The target was a MoaF-related domain-containing protein from Pseudomonadota, possibly a single domain of it: MSNKDFPGLGLRYLADYGEFAFHVDFSADGRTLRWADAKAVDFDAAATTETYSATQIRPGVFWVTWKEADGITVSHAEDFENEKIYAAITIPDQDFITVTGRWIKLN

The starting binder was an antibody Fv, with each chain numbered sequentially: VH: EVKLVESGGGLVQPGGSLRLACATSGFRFVYRGFSWVRQPPGKALEWLGFIKAVLMGETTEYSASVKGRFTISRDNSQSSLYLQMNTLRAEDSATYYCARMLSLKTNFLEYWGQGTLVTVSA VL: DIVMTQSPSSLAVSAGEKVTMNCKSSQSLFSSKDQKNALAWYQQKPGQSPKLLIYWASTRASGVPDRFTGSGSGTDFALTISSVQAEDLAVYYCKQSYNGNTFGGGTKLEIK

Predicted starting complex, target first:
């Protein structure tokens, strides 16, 4: 399904968790996102592509989820209105991480 | 297939420097932390330090035996980690291994490379 | 610094026998946060890199045969091999990761 009403389409965001940060780049067609460490010198070389789903929770707040090839799951609450992000990341059989940060438009 | 390959070992004079690399493949590098471990010929394993995953702030910790002389770094775009060794001494002669931490928070070493030999001699 | 002492330094047994080797730490390895002991066992066969056998004192790593059992808590830990096989010829290391990271001196297992 296309994520047509998702406000991030065709845009790049900074997910800034303080001690670490990522750039997240959403395709214009709403099918995929790319992400890489915010410190990467060459985003295109460093980026990983994932197919995502976005669901509106309320105006300006989206639940964004994806599963990675190795079974890692990512769940974001992306608050475009207040510039906040809440993330849960599950690494199968190993780790479960919850982290909160800033959600800043870069372009 | 998870793969770790050390390189950069060799012969070096006391007081010299050497940089080891560990090239990785078969997993998402940014989600993993790594340790360096050495083993002098015929002797026990010695943990040297770790670097945590990106999600853990890439923090480092070192053993007392190498702190101040050795530096661990990572290049997430190249899926590689490095060990910079300065002010080398004869007792630093060993096989050097990189190893992937089992989880983000704990230093249980799940996958190991084959090792690279460093010899420090006059 | 936490000191890790392994005993015996070496031993030799016949195939099929039960083996227990010990690892003692200078202070408790029990993590109140994780409710587990930060102790692992590694196997290093001749000419090979180490392999993780046991973590959290008693959890077998993936692919490790069930003849390998880790036990103990606090400062006293043991690795037991219930029926030793020829392929178990190796040096076995314990490692604490409670505060810093320290390997023990190793126990060399030989098969008669």
């Amino acid at each position: 399904m296309s994520n047509k009403d998702f406000p991030g389409l065709g845009l790049r965001y900074l997910a800034d968790y303080g001690e670490f940060a990522f750039h997240v780049d959403f395709s214009a067609d709403g099918r995929t996102l790319r992400w890489a460490d915010a410190k990467a010198v060459d985003f295109d070389a460093a980026a990983t592509t994932e197919t995502y789903s976005a669901t509106q929770i309320r105006p300006g707040v989206f639940w964004v989820t994806w599963k990675e090839a190795d079974g890692i799951t990512v769940s974001h609450a992306e608050d475009f209105e207040n510039e906040k992000i809440y993330a849960a990341i599950t690494i199968p059989d190993q780790d479960f991480i919850t982290v909160t940060g800033r959600w800043i438009k870069l372009n | 297939e998870v793969k770790l390959v050390e390189s950069g070992g060799g012969l070096v004079q006391p007081g010299g420097s050497l940089r080891l690399a560990c090239a990785t493949s078969g997993f998402r590098f940014v989600y993993r932390g790594f340790s360096w471990v050495r083993q002098p010929p015929g002797k026990a394993l010695e943990w040297l330090g770790f670097i945590k995953a990106v999600l853990m702030g890439e923090t480092t910790e070192y053993s007392a035996s190498v702190k101040g002389r050795f530096t661990i770094s990572r290049d997430n775009s190249q899926s590689s980690l490095y060990l910079q060794m300065n002010t080398l001494r004869a007792e630093d002669s060993a096989t050097y291994y990189c190893a992937r931490m089992l989880s983000l928070k704990t230093n249980f070493l799940e996958y190991w490379g084959q090792g690279t030999l460093v010899t420090v001699s006059a | 610094d936490i000191v890790m002492t392994q005993s015996p330094s070496s031993l030799a047994v016949s195939a099929g026998e039960k083996v227990t080797m010990n690892c003692k730490s200078s202070q408790s390895l029990f993590s109140s946060k994780d409710q587990k002991n930060a102790l692992a066992w590694y196997q290093q066969k001749p000419g090979q890199s180490p392999k993780l056998l046991i973590y959290w004192a008693s959890t077998r790593a993936s692919g490790v045969p069930d003849r390998f059992t880790g036990s103990g808590s606090g400062t006293d830990f043991a690795l037991t091999i219930s029926s030793v096989q020829a392929e178990d010829l190796a040096v076995y290391y314990c490692k604490q990761s409670y505060n810093g990271n320290t390997f023990g001196g190793g126990t060399k297992l030989e098969i008669k």

The site lay mostly on strands of the target. Its hydrophobic residues included F22, W35, I72, I89, I91 and I97, with F20 in a loop, and its polar residues included Q94 and the acidic E19, D37, E68, D70 and D95. The Fv met this surface through its heavy chain. All structures and outcomes described here were computed, and none was measured in a laboratory. Each mutant was made from, and compared with, the best design so far, called the template.

The first mutant carried heavy L102Q, replacing a CDR-H3 leucine that lay against target Q94. The substitution appeared inconsequential for predicted binding, and the template was kept. The glutamine only grazed target D93, which suggested that the leucine's packing had contributed little.

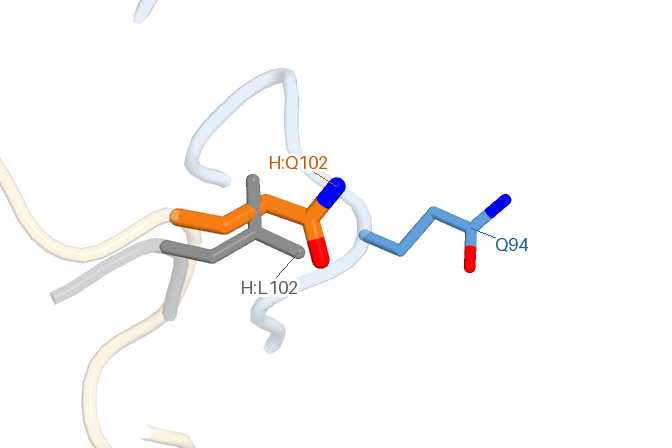
Heavy L102Q is shown near target Q94, with the old side chain gray, the new one orange and target residues blue. Throughout, dashed lines are the polar contacts of just the one model drawn; only those that persist from model to model count as bonds in the text.

Heavy Y31T was paired with G57K. In CDR-H1, Y31 had packed against target W35, E68, I72 and I91 and hydrogen-bonded to E68; in CDR-H2, G57 had brushed target E19 and F20. Relative to the template, the pair sharply lowered predicted affinity. No reliable pose emerged. Threonine probably could not span the surface covered by the ring, although the lysine may have shared the blame.

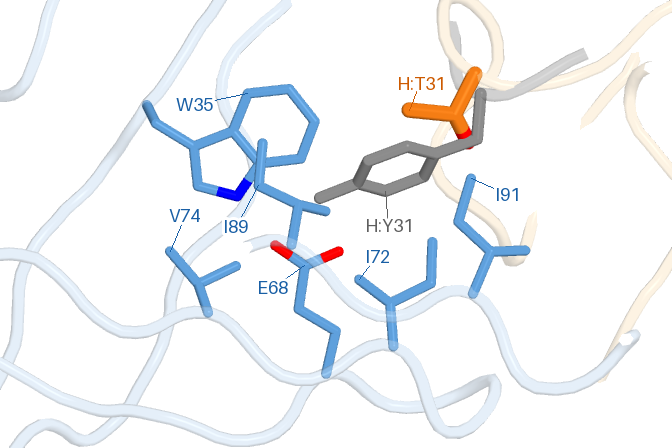
Heavy Y31T is shown with target W35, E68, I72, V74, I89 and I91.

Heavy V54I and M101L changed a CDR-H2 valine resting on target F22 and a CDR-H3 methionine with no persistent target contact. This mutant was predicted to bind better and became the template. I54 kept F22 and also reached target D37, while heavy framework residue N76 lost its hydrogen bond to D37. The extra carbon plausibly improved the packing, but an indirect effect of L101, which also stayed clear of the target, could not be excluded.

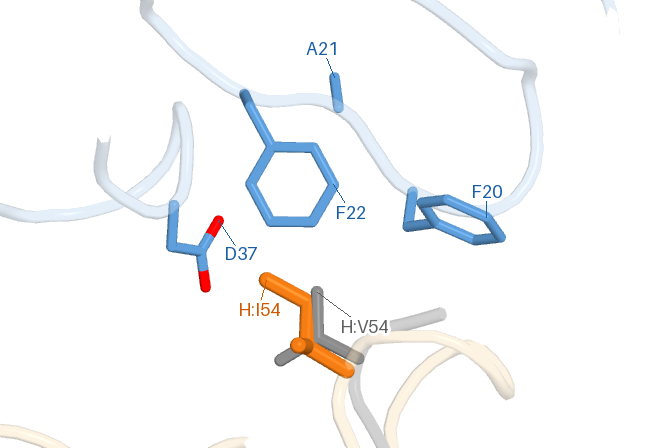
Heavy V54I is shown with target F20, A21, F22 and D37.

Heavy R28Q was combined with the reversion I54V. R28, in CDR-H1, had formed salt bridges with target E50 and E68, and I54 had touched target F22 and D37. In the model, this binder engaged the target less tightly than the template did, and it was set aside. Q28 lay against target W35 and hydrogen-bonded to E68, V54 moved to target F20, and heavy N76 regained its bond to D37. Heavy L55 lost target F22 and I89, so poorer seating of CDR-H2 was a possible cause, as was the loss of the salt bridges.

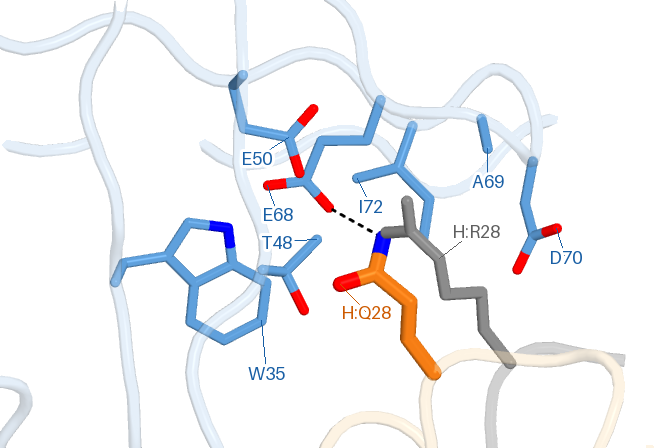
Heavy R28Q is shown with target W35, T48, E50, E68, A69, D70 and I72.

Another mutant joined heavy R28Q, again removing the salt bridges to target E50 and E68, with heavy E58Y. The CDR-H2 glutamate had paired with target K39 but sat close to the like-charged D37. The predicted effect on binding was positive, and this became the template. Q28 hydrogen-bonded to target E68, packed against A69 and made a backbone hydrogen bond with D70. Y58 both rested on target D37 and hydrogen-bonded to it. Relief of charge repulsion probably helped, though the substitutions were not separated, and the arginine's salt bridges were evidently dispensable here.

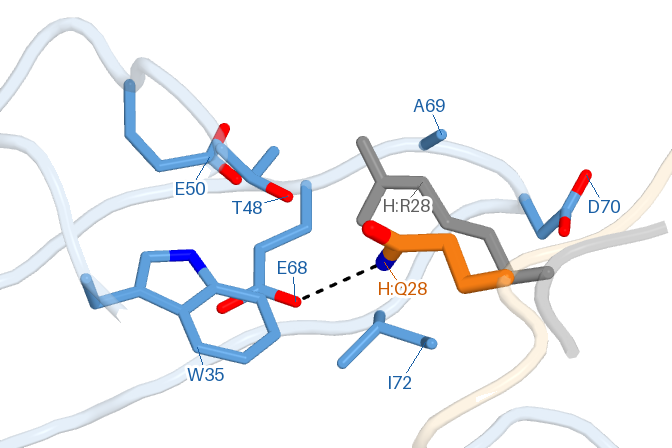
Heavy R28Q is shown beside target W35, T48, E50, E68, A69, D70 and I72.

Heavy L55F and Y58R came next. L55, in CDR-H2, had nestled among target F20, F22 and I89, and Y58 had engaged D37. The pair appeared detrimental to predicted binding and was dropped. F55 kept the leucine's partners and added target I97, while R58 formed a salt bridge with D37 but approached the positive K39. With opposite charges so close together on the target, either charge at heavy 58 seemed to meet some repulsion. The bulkier ring at 55 may also have cost something.

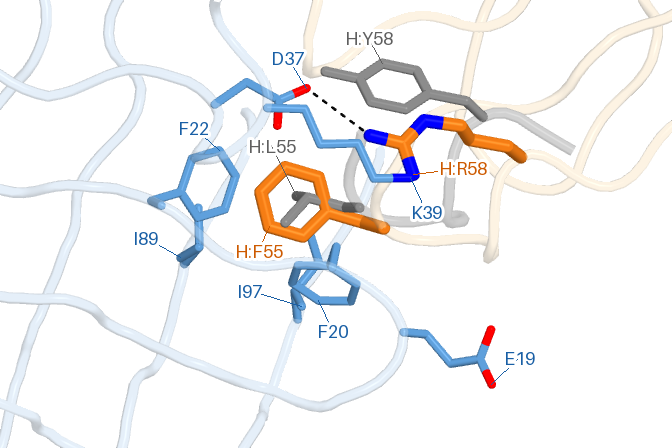
Heavy L55F and Y58R are shown with target E19, F20, F22, D37, K39, I89 and I97.

Heavy L55W was tried with L102H. L55 had occupied the patch of target F20, F22 and I89, and L102 now made a backbone hydrogen bond with target Q94. Computed affinity fell far below the template's. H102 preserved the backbone bond. W55 touched target F20, I89 and I97 but lost F22, and heavy Y31 lost target I91, suggesting that the indole was too large and disturbed its neighbor.

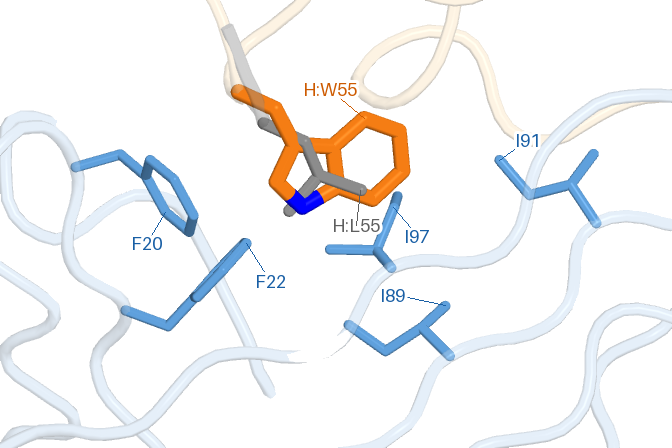
Heavy L55W is shown with target F20, F22, I89, I91 and I97.

Heavy Y31F and L104H removed the hydroxyl that bonded to target E68 and a CDR-H3 leucine that packed against target I91, D95 and I97, with a backbone hydrogen bond to D95. The mutant was predicted to bind much worse. F31 lay against target F22, W35, I72 and I91 but lost E68; H104 gained a further hydrogen bond to D95 but lost I91. Heavy L55 slid from target F22 and I89 to I97, heavy Q28 met W35, and heavy E110 neared the like-charged D93. The new bond apparently could not repay this rearrangement, for which either substitution might have been responsible.

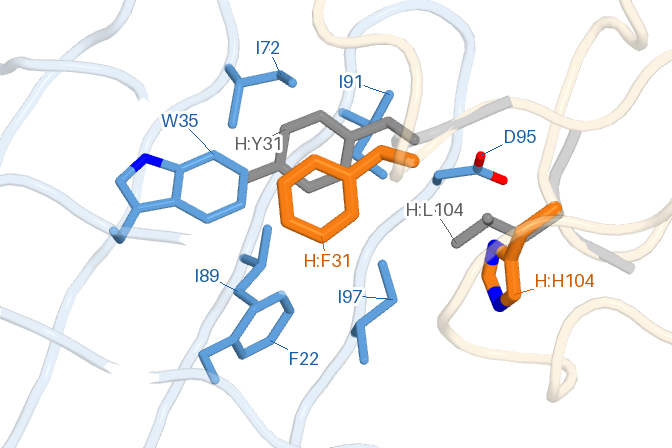
Heavy Y31F and L104H are shown with target F22, W35, I72, I89, I91, D95 and I97.

Heavy Y31V and R32L replaced the tyrosine spanning target W35, E68, I72 and I91 and the adjacent arginine, which only skimmed target I91 and Q94. This binder was expected to engage the target far less tightly than the template. It could not be placed with confidence. Valine offered neither the ring nor the hydroxyl, a likely explanation, though the part played by L32 was unknown.

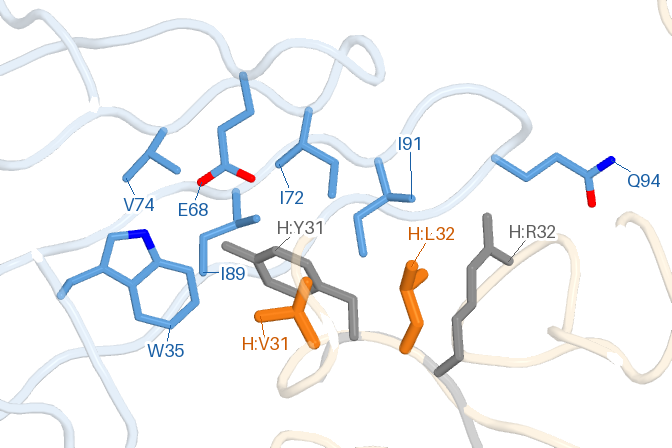
Heavy Y31V and R32L are shown with target W35, E68, I72, V74, I89, I91 and Q94.

Heavy R32G alone removed the side chain that had skimmed target I91 and Q94. The computed outlook for binding was favorable, and the mutant became the template. G32 made no lasting contact with the target, so contacts did not explain the gain. Less bulk or greater backbone freedom may have helped CDR-H1 to settle.

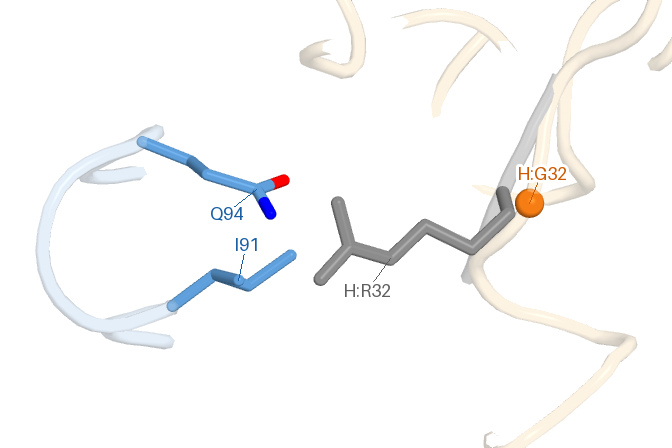
Heavy R32G is shown with target I91 and Q94.

Heavy L55Y placed a phenolic ring where leucine had met target F20, F22 and I89. It appeared harmful to predicted binding and was not kept. Y55 retained all these partners and added target I97. The wider contact brought no benefit, perhaps because a rigid ring fitted the patch less well than a branched aliphatic chain.

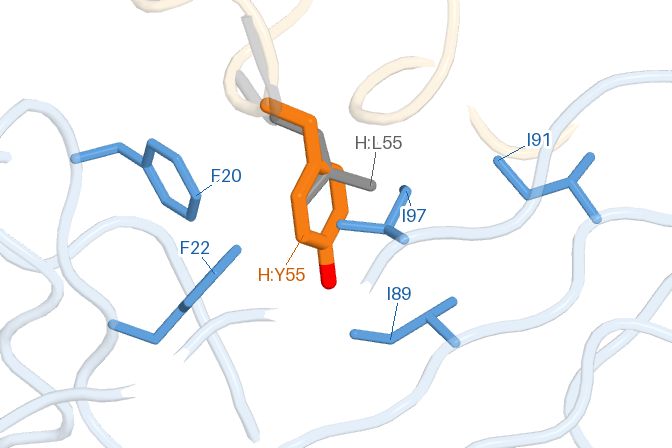
Heavy L55Y is shown with target F20, F22, I89, I91 and I97.

Heavy L55F, now on its own, replaced the same leucine among target F20, F22 and I89. Against the template, it lowered modelled affinity. F55 made the same contacts as the tyrosine had, and heavy Q28 lost target A69. Since the ring was unfavorable even without a hydroxyl, size or shape seemed the problem, and L55F could have accounted for the earlier decline alongside Y58R.

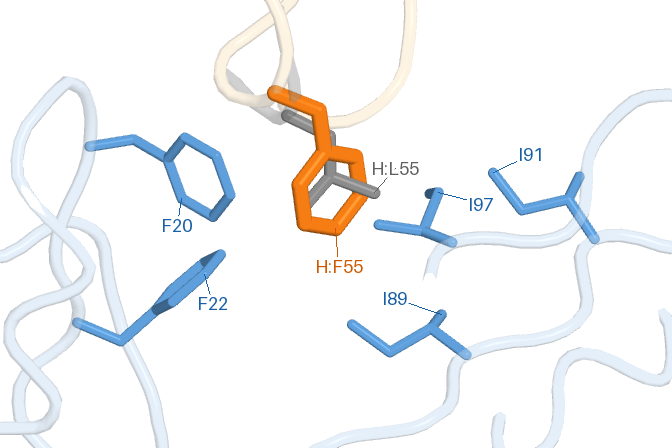
Heavy L55F is shown with target F20, F22, I89, I91 and I97.

Heavy Y31E and S103I changed the tyrosine bonded to target E68 and a CDR-H3 serine lying against target Q94. The mutant was predicted to bind far worse. The modelling gave no dependable pose. A carboxylate at heavy 31 would have faced the acidic E68 amid hydrophobic residues, a probable mismatch, although the larger I103 may have contributed.

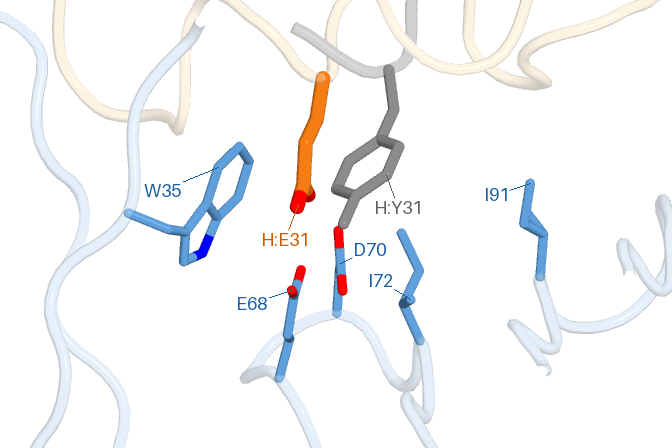
Heavy Y31E is shown with target W35, E68, D70, I72 and I91.

Heavy L55T put a smaller, polar residue in place of the leucine on target F20, F22 and I89. In the model, this binder held the target much less tightly than the template did. T55 touched F20 and I97 but neither F22 nor I89. Heavy Y31 lost both its packing and its hydrogen bond with target E68, and heavy Q28 moved from A69 to I72. Underfilling the patch thus seemed to unsettle CDR-H1 as well.

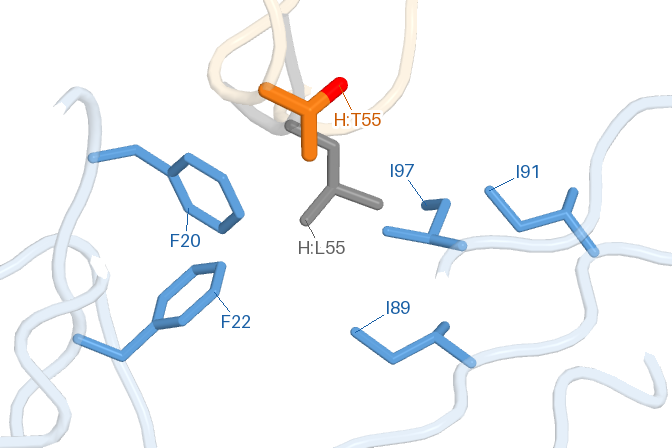
Heavy L55T is shown with target F20, F22, I89, I91 and I97.

Heavy F27Y and G57E altered two peripheral residues: F27, in CDR-H1, had grazed target D70, and G57 had brushed target E19 and F20. The predicted effect on binding was strongly negative. Y27 still only grazed D70, whereas E57 pressed against E19 and F20, bringing like charges together. Heavy I54 gained target F20 and heavy Q28 lost A69. Repulsion from E19, or loss of the glycine's flexibility, was the likelier cause.

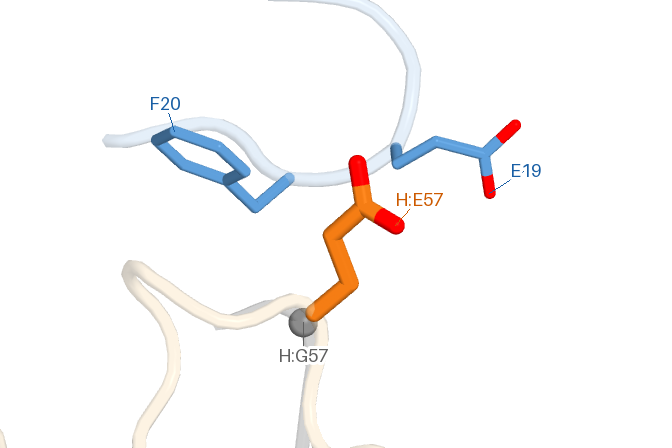
Heavy G57E is shown with target E19 and F20.

Heavy V30R and G57S replaced a CDR-H1 valine resting on target W35 and the glycine beside target E19 and F20. The pair appeared severely detrimental to modelled binding. The pose shifted, with R30 forming a salt bridge to target E68 and a hydrogen bond to T48, and S57 bonding to D37. Heavy Y31 lost W35, heavy Q28 exchanged E68 and A69 for D70 and I91, and heavy F27 met Q94. The new polar bonds seemed a poor trade for packing on W35, though neither substitution was tested alone.

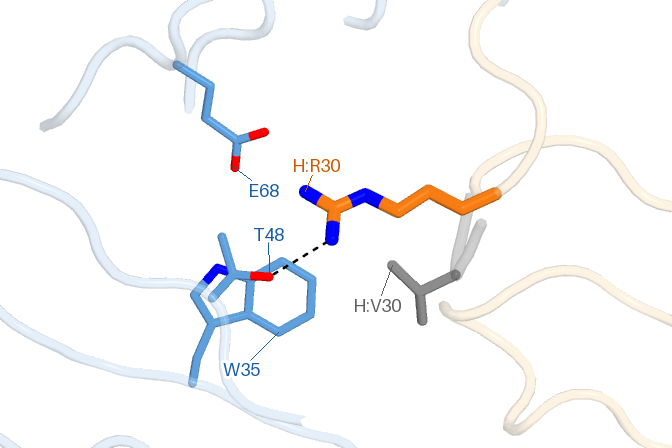
Heavy V30R is shown with target W35, T48 and E68.

Heavy I54Q exchanged the isoleucine on target F22 and D37 for a polar amide. With the template as the baseline, it greatly reduced predicted affinity and was discarded. No credible pose was found. This single substitution suggested that heavy 54 needed a nonpolar side chain against F22.

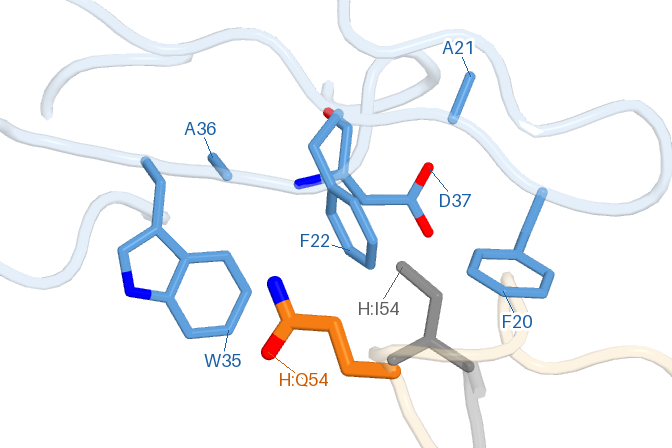
Heavy I54Q is shown with target F20, A21, F22, W35, A36 and D37.

The best design carried heavy R28Q, R32G, V54I, E58Y and M101L, with the light chain unchanged. It had a confidently modelled interface and was predicted to bind far better than the starting Fv: VH: EVKLVESGGGLVQPGGSLRLACATSGFQFVYGGFSWVRQPPGKALEWLGFIKAILMGYTTEYSASVKGRFTISRDNSQSSLYLQMNTLRAEDSATYYCARLLSLKTNFLEYWGQGTLVTVSA VL: DIVMTQSPSSLAVSAGEKVTMNCKSSQSLFSSKDQKNALAWYQQKPGQSPKLLIYWASTRASGVPDRFTGSGSGTDFALTISSVQAEDLAVYYCKQSYNGNTFGGGTKLEIK

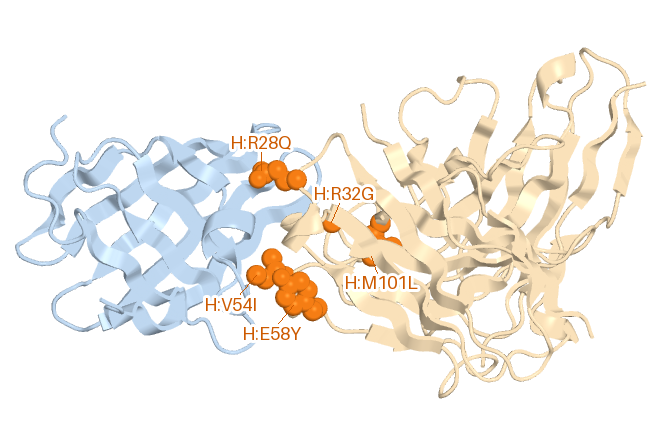
The final complex is shown with the target pale blue, the binder pale orange and the side chains that differ from the start as orange spheres.

The predictions favored closely fitted hydrophobic side chains bordered by neutral hydrogen-bonding groups. Heavy 55 was best as leucine on target F20, F22 and I89, with aromatic rings and threonine all faring worse. Heavy 54 suited isoleucine against target F22. Heavy Y31 covered target W35, I72 and I91 while bonding to E68, and every mutant lacking it fared far worse, though each carried a second substitution. On similarly paired evidence, heavy V30 on target W35, L104 on I91 and I97, and G57 beside E19 were best left alone.

At the acidic border, the models favored heavy Q28 at target E68 together with Y58 at D37. Glycine was preferred to arginine at heavy 32, and heavy 102 tolerated glutamine. The changes to avoid were polar or wrongly sized residues on the hydrophobic patch, acidic residues facing target E19, D37 or E68, and new salt bridges made at the expense of packing.